Client: The target is a DUF3108 domain-containing protein from Tenacibaculum. What site does my 83-residue minibinder face?

Target: MKTKFQKIIIVLLLINITQVCSQEYVYDIKIFGKKIGTVITNRIQEDGKTIYKTSSFSSIRFFGKKEITTYIETVYKNNILQSSFYEVKKNKKIREKAILKYRKNKYHIITNGKEIYHDKPIFKSTVMLTHNKPKNKEVVFEEVKGFYKIVSKINENKFDLINPKSRYKDTYIYNKDGILKKCIIRRNFFDIKMILRKG

Starting binder: SYLDLFSEDDELARMFARRMKREYPTEAAFVRALDRMMARFERNPPREGGSFFASDDFLNEIDAALYVAFKKLKKNSKLVFAQ

In silico complex, binder last:
């Protein structure tokens, strides 16, 4: 008992010694100025990895009530994207999945049954931008559909991410601490916004 | 009220209709704006990769639903400005 108890205490102390840093932020989702949901973001650093998690819940009425949950988790090691998992539920049923894996210097992405291959290391992706301000002219990988966006700096804390094929742009606005304050995703007839909750 | 063109299941359509009437306060301007928006939608493919916190398919469904609302507002534009 004493030896087993000492081993348990040593394991618990080792867990406490390994520096697990976690940063969580909560956002409101808005369309036409109305709050329709919530986003929770986390950055977790542990065991030489950085893990970015984004969970969202939206509820809105159009042709009946729609409840949408999204979850995305990306893992970085040595500043290179290692994996991504994305899932969407609509009215509690899984509707979308995307999985990205990095093996032998190649990425394999499966998104709703479509396969995409990519052979260059990925250093930045959209989910990590909630906790990391991008740099001008940088490329940012969209981990769900498997394509790059180009960063265009508007000012020190405001950036457009531009799809080079469609020329559509989304706007990322940061606070003084380099944390995402507001994201504006532009659609044909509306904007959807993710706005950092005060406090 | 012209908002009765949409049921309570069309909350976004009602919100959009209010915004359109506010921004385009004459019937002629309102119809021209709807025509421009509908034409733009018809020319453009569905958007991809815009949202890590919401589904692209979900957002594209909203655009499609608003397009249906545009048709209804245009068809009933006299009602929108009769009140």
């Amino acid at each position: 008992m004493k030896t087993k108890f000492q081993k348990i205490i040593i394991v618990l102390l080792l867990i406490n010694i390994t520096q697990v840093c976690s940063q969580e932020y909560v956002y409101d989702i808005k369309i036409f100025g109305k709050k329709i949901g919530t986003v929770i973001t986390n950055r977790i650093q542990e065991d030489g990895k950085t893990i970015y998690k984004t969970s969202s819940f939206s509820s809105i009425r159009f042709f009946g009530k729609k409840e949408i949950t999204t979850y995305i988790e990306t893992v970085y090691k040595n500043n290179i994207l290692q994996s991504s998992f994305y899932e969407v539920k609509k009215n509690k049923k899984i509707r979308e999945k995307a999985i990205l894996k990095y093996r032998k210097n190649k990425y394999h992405i499966i998104t709703n049954g479509k396969e995409i291959y990519h052979d260059k290391p990925i250093f930045k992706s959209t989910v990590m931008l909630t906790h990391n301000k991008p740099k001008n002219k940088e490329v940012v990988f969209e981990e769900v559909k498997g394509f790059y966006k180009i960063v265009s700096k508007i000012n020190e804390n405001k950036f457009d991410l531009i799809n080079p094929k469609s020329r559509y742009k989304d706007t990322y606005i940061y606070n003084k601490d380099g944390i995402l304050k507001k994201c504006i995703i532009r659609r044909n007839f509306f904007d959807i916004k993710m706005i950092l909750r005060k406090g | 009220s012209y908002l009765d063109l949409f049921s309570e299941d069309d909350e976004l359509a009602r919100m959009f209709a209010r915004r359109m009437k506010r921004e385009y306060p004459t019937e002629a301007a309102f119809v021209r704006a709807l025509d421009r928006m509908m034409a733009r939608f018809e020319r453009n493919p569905p958007r991809e990769g815009g949202s890590f916190f919401a589904s692209d398919d979900f957002l594209n469904e909203i655009d499609a639903a608003l397009y249906v609302a545009f048709k209804k507002l245009k068809k009933n534009s006299k009602l929108v400005f009769a009140q």

Consultant: A largely hydrophobic surface of strands, with loops carrying phenylalanines and basic residues. Every structure and outcome here is a computed prediction, with no binding measurements behind it.

Client: Binder loop residue G50 only grazes target K149. What does G50→Y do?

Consultant: It is predicted to be neutral, so the start remains our baseline, the best design so far. Tyrosine reaches target I72, Y86 and T126 and hydrogen-bonds to E143, yet these additions bring no evident advantage.

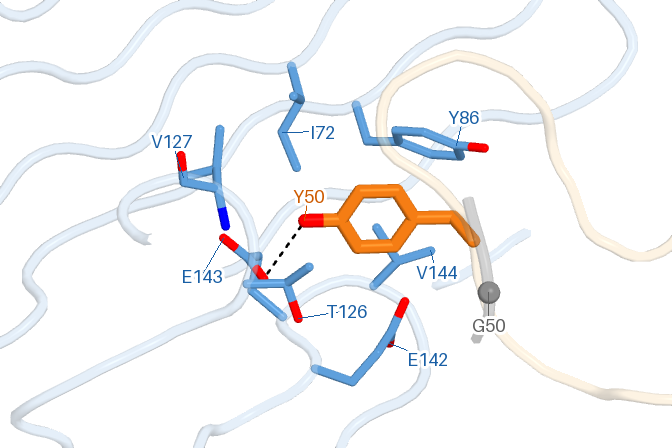
G50→Y near target I72, Y86 and T126, with the old residue gray, the new orange and the target blue. Here and below, any dashes link polar atoms that lie close in one sampled model; only those that persist from model to model count as bonds in the text.

Client: And D9→M, R47→Q and L59→A together? D9 forms a salt bridge with target R61, R47 meets target Y168 and R187, and L59, in helix 3, contacts target R187, F190 and I192.

Consultant: The modelled interface is about as good, and the baseline stays. Methionine touches R61 without the bridge, glutamine keeps Y168, and alanine scarcely reaches its partners. A new salt bridge from binder D57 to target R95 may compensate.

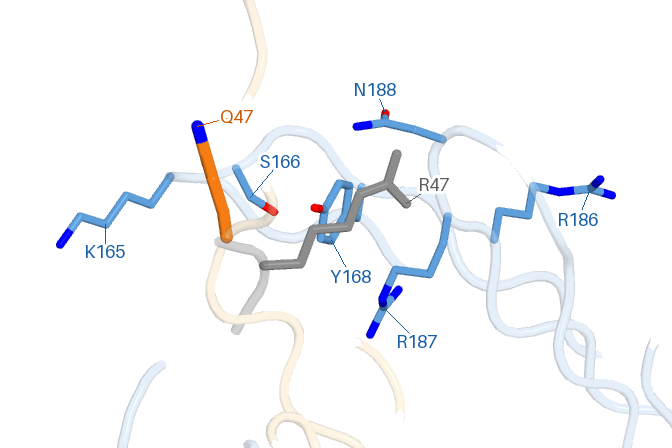
R47→Q beside target S166, Y168 and R187.

Client: In helix 3, E61 pairs with target K90. What about E61→Y?

Consultant: Predicted binding hardly changes, so we keep glutamate. Tyrosine rests against target F62, perhaps trading charge attraction for comparable aromatic contact.

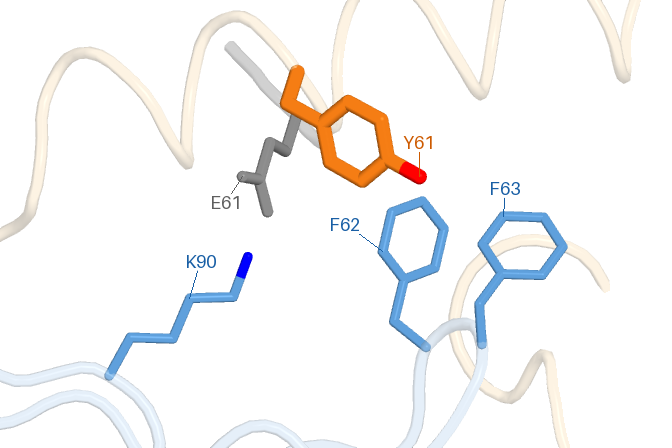
E61→Y with target F62, F63 and K90.

Client: Loop residue R47 also hydrogen-bonds to target R186's backbone. How does R47→P fare?

Consultant: The modelled interface improves, making this design the baseline. Proline loses that bond but still contacts target Y168 and R187. Its ring restricts the backbone, which may favor the loop's bound shape.

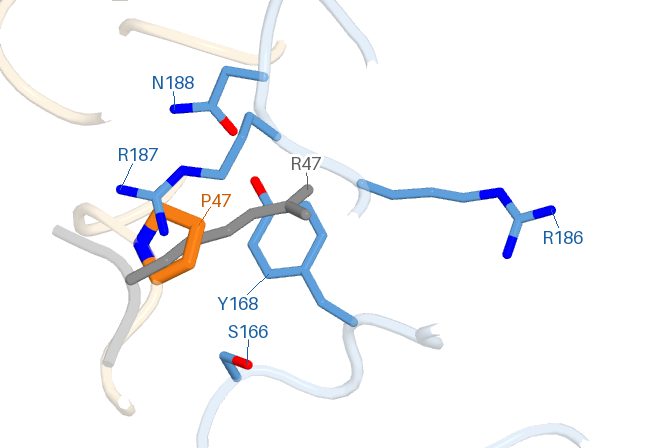
R47→P beside target Y168, R186 and R187.

Client: Its neighbor E48 bonds through its backbone to target N163. What follows from E48→D?

Consultant: The replacement is predicted to be neutral and is left out. Aspartate keeps the bond and pairs with target K145, though salt bridges often barely repay the cost of shedding water.

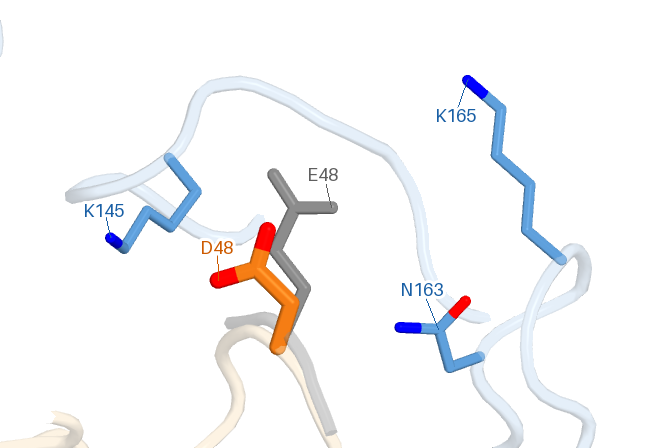
E48→D with target K145 and N163.

Client: What of L12→V, F41→V and S55→Y? L12 in helix 1 touches target I60 and F62, F41 in helix 2 touches target N188 and F189, and loop residue S55 meets target V88 and hydrogen-bonds to E96.

Consultant: They are predicted to impair binding severely and are dropped. Both valines keep those partners, while tyrosine moves to target I68, losing the hydrogen bond. Thinner hydrophobic packing and the lost bond could both contribute.

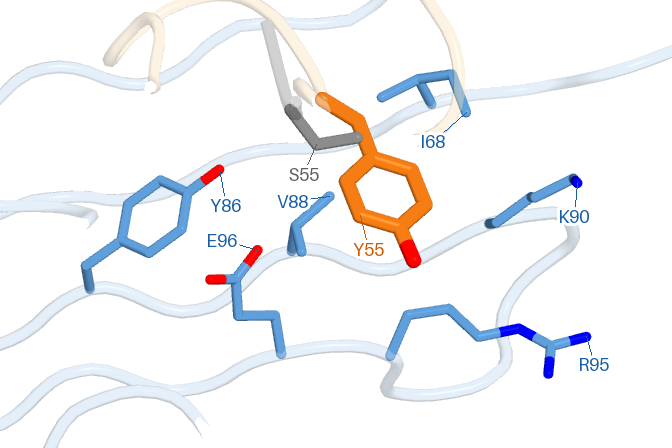
S55→Y among target I68, V88 and E96.

Client: And N44→H with E48→A, in the loop? N44 brushes target Y168, and E48 has its bond to target N163.

Consultant: The modelled interface holds level, leaving the baseline unchanged. Histidine's backbone bonds to target N188, possibly offsetting the N163 bond that alanine loses.

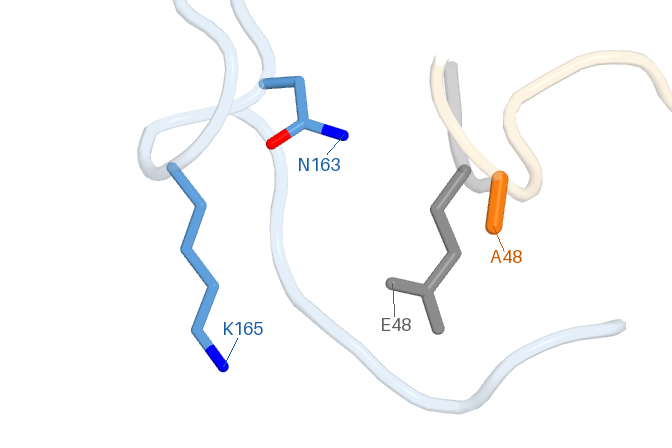
E48→A near target N163 and K165.

Client: Consider F53→L, S55→L and L66→I. Loop residue F53 nestles among target I29, V39, I185, I192, K193 and M194. S55 bonds to target E96, and L66, in helix 3, touches target F32, F189 and F190.

Consultant: This design is predicted to be deleterious and is set aside. L53 loses target I29, I192 and K193, L55 loses the E96 bond, and I66 exchanges target F32 for F62. Leucine may underfill the phenylalanine's pocket, but the effects cannot be separated.

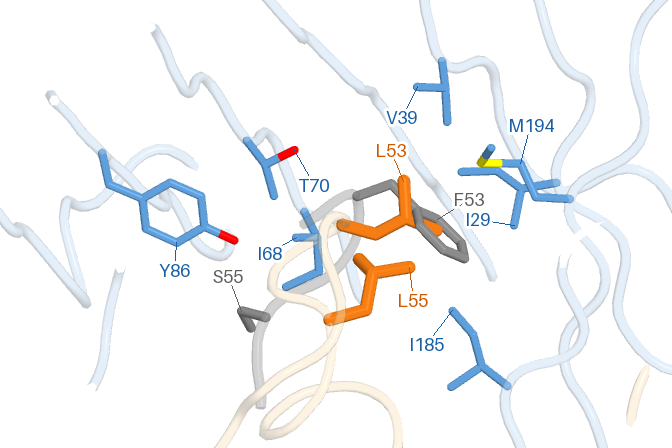
F53→L and S55→L with target I29, V39, I68 and M194.

Client: M37, in helix 2, leans on target F189. Does M37→L matter?

Consultant: Predicted binding is much the same, so methionine stays. Leucine also meets F189, suggesting either hydrophobic side chain serves.

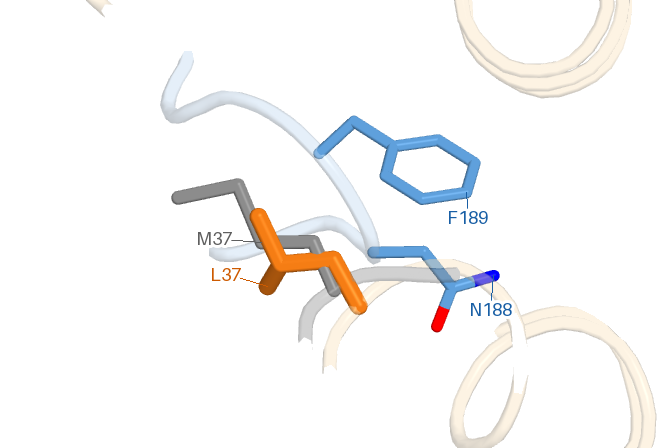
M37→L beside target N188 and F189.

Client: How about F41→Y, F53→N and E61→D? F41 contacts target N188 and F189, F53 occupies its pocket, and E61 now touches target F62 and pairs with K66 and K90.

Consultant: The modelled interface deteriorates sharply, and the baseline stands. Tyrosine keeps its partners, but asparagine retains only target M194 and a backbone bond to S56, and aspartate only K90. A polar side chain in a hydrophobic pocket is a plausible cause, though not isolated here.

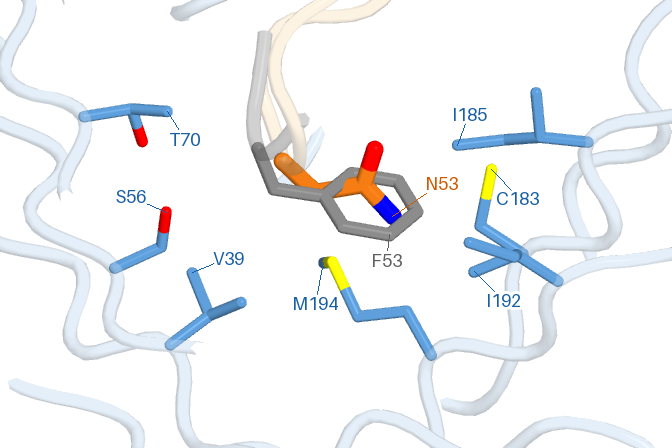
F53→N among target V39, S56, I185 and M194.

Client: In helix 3, D57 lies near the like-charged target E96, L59 contacts target R187, F190 and I192, and F70 touches target F189. What do D57→P, L59→H and F70→W do?

Consultant: They are predicted to be strongly deleterious, so none is kept. The binder shifts position: proline meets target I68 and V88, histidine adds I185, and tryptophan finds no lasting partner. Proline might distort the helix, or the other rings might fit poorly.

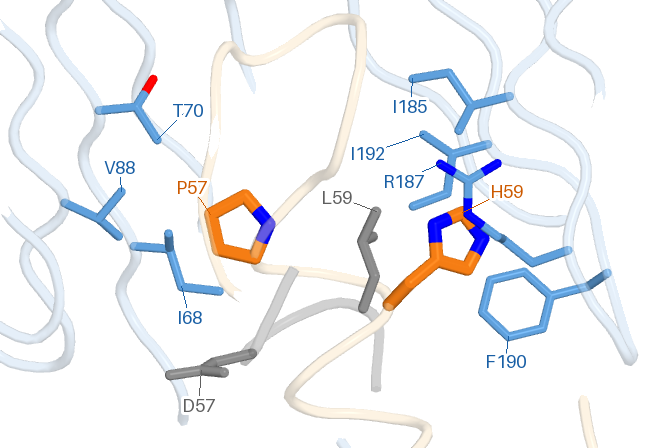
L59→H and D57→P with target I68, V88, I185 and F190.

Client: And E11→G with S51→I? E11, in helix 1, pairs with target K34 and contacts I60 and R61, while loop residue S51 touches target I185.

Consultant: The pair is predicted to impair binding and is discarded. Isoleucine still touches I185, but glycine keeps only a backbone bond to R61. Losing glutamate's contacts and loosening the helix may explain it.

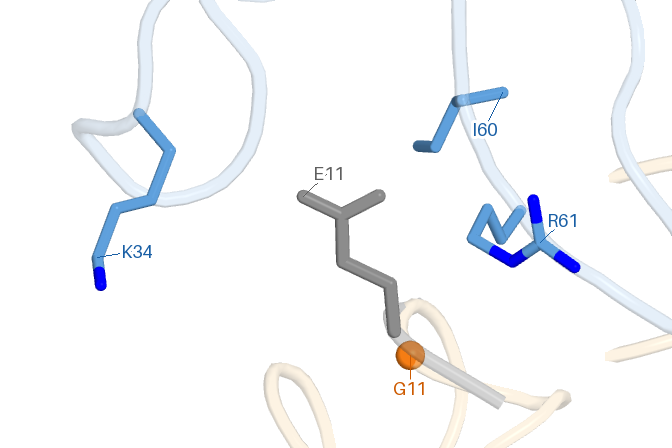
E11→G beside target K34, I60 and R61.

Client: Suppose M37→L comes with G49→S? M37 rests on target F189, and loop residue G49 skims target E142, K145 and F147.

Consultant: That design is predicted to be beneficial and becomes the baseline. Leucine keeps F189, while serine hydrogen-bonds to target R187 and, through its backbone, K149. Since M37→L alone is neutral, serine probably supplies the gain by securing the loop.

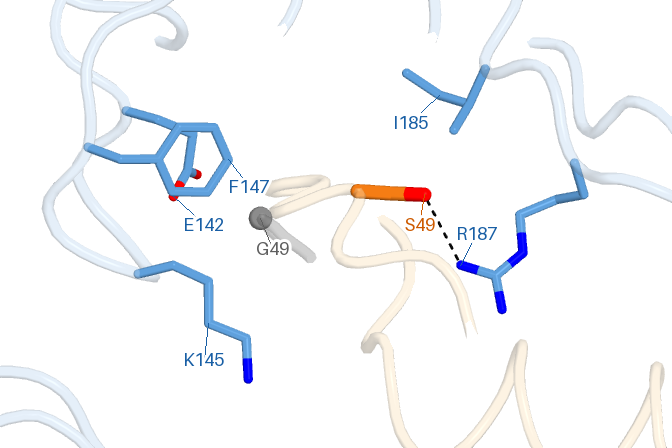
G49→S near target E142, K145, F147 and R187.

Client: Binder L59 still sits against target R187, F190 and I192. What about L59→F alone?

Consultant: The modelled interface deteriorates greatly, so leucine stays. Phenylalanine additionally reaches target I31 and I36, but binder P47 and S49 lose hydrogen bonds to R187. The ring may crowd that region, consistent with the designs containing alanine and histidine here.

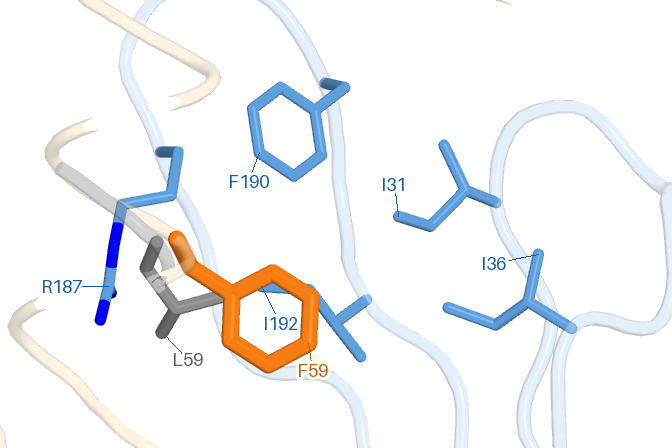
L59→F among target I31, I36, R187 and F190.

Client: What happens with R19→Y, L37→M and F70→A? R19, in helix 1, touches target F32, and the other two touch target F189.

Consultant: Together they are predicted to improve binding, giving a new baseline. Each keeps its partner, and binder F16 and M38 now also reach F189. Tyrosine may suit F32's ring, and alanine may let the helices close around F189, but no single replacement can take the credit.

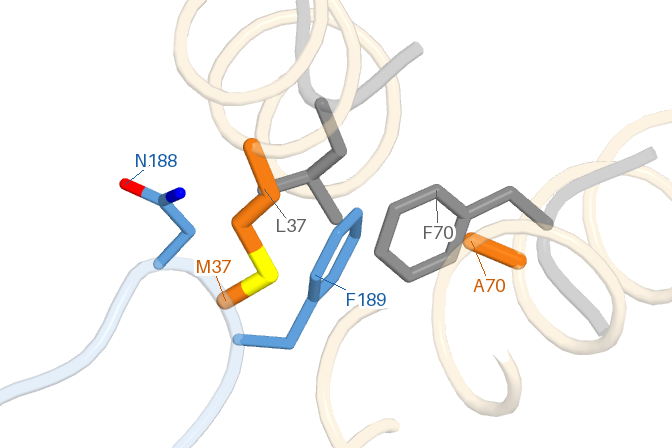
L37→M and F70→A beside target N188 and F189.

Client: Loop residue D9 has its salt bridge to target R61. And D9→W?

Consultant: It is predicted to be neutral, so aspartate remains. Tryptophan lies against R61, perhaps making up for the lost charge pair.

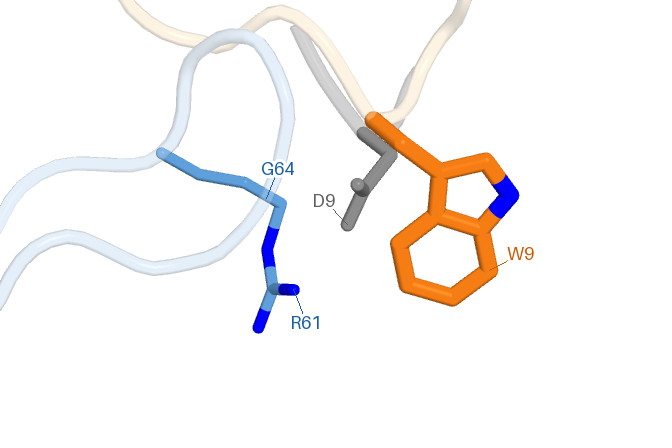
D9→W with target R61 and G64.

Client: Which design ranks highest overall?

Consultant: The one carrying R19→Y, R47→P, G49→S and F70→A, with methionine back at 37. Its interface is confidently predicted and far better than the start's.

Its sequence: SYLDLFSEDDELARMFARYMKREYPTEAAFVRALDRMMARFERNPPPESGSFFASDDFLNEIDAALYVAAKKLKKNSKLVFAQ

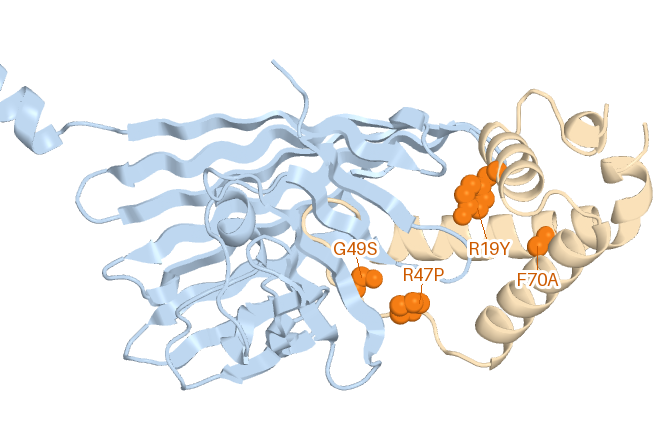
The final complex, target pale blue and binder pale orange, with side chains differing from the start as orange spheres.

Client: So what does this target want from a binder?

Consultant: The predictions favor aromatic loop residues on its hydrophobic surface: binder F53 among target I29, V39, I185 and I192, and binder F52 against target V127, Y172 and M194. In that loop they also favor rigid proline at 47 and hydrogen-bonding serine at 49, both meeting target R187.

The helices supply hydrophobic cover for the target's phenylalanines: binder L12 meets F62, binder F16 and Y19 meet F32, and binder M37, F41, L66 and the small A70 surround F189. Leucine suits binder position 59. Keeping binder E11 and S55 for their polar contacts also looks preferable, though that evidence, like that for 19, 53 and 70, comes from combined replacements.

The predictions argue against a bulky ring at 59 and, less directly, a smaller or polar residue at 53. Extra contacts alone are no assurance of better predicted binding, especially when they displace existing ones.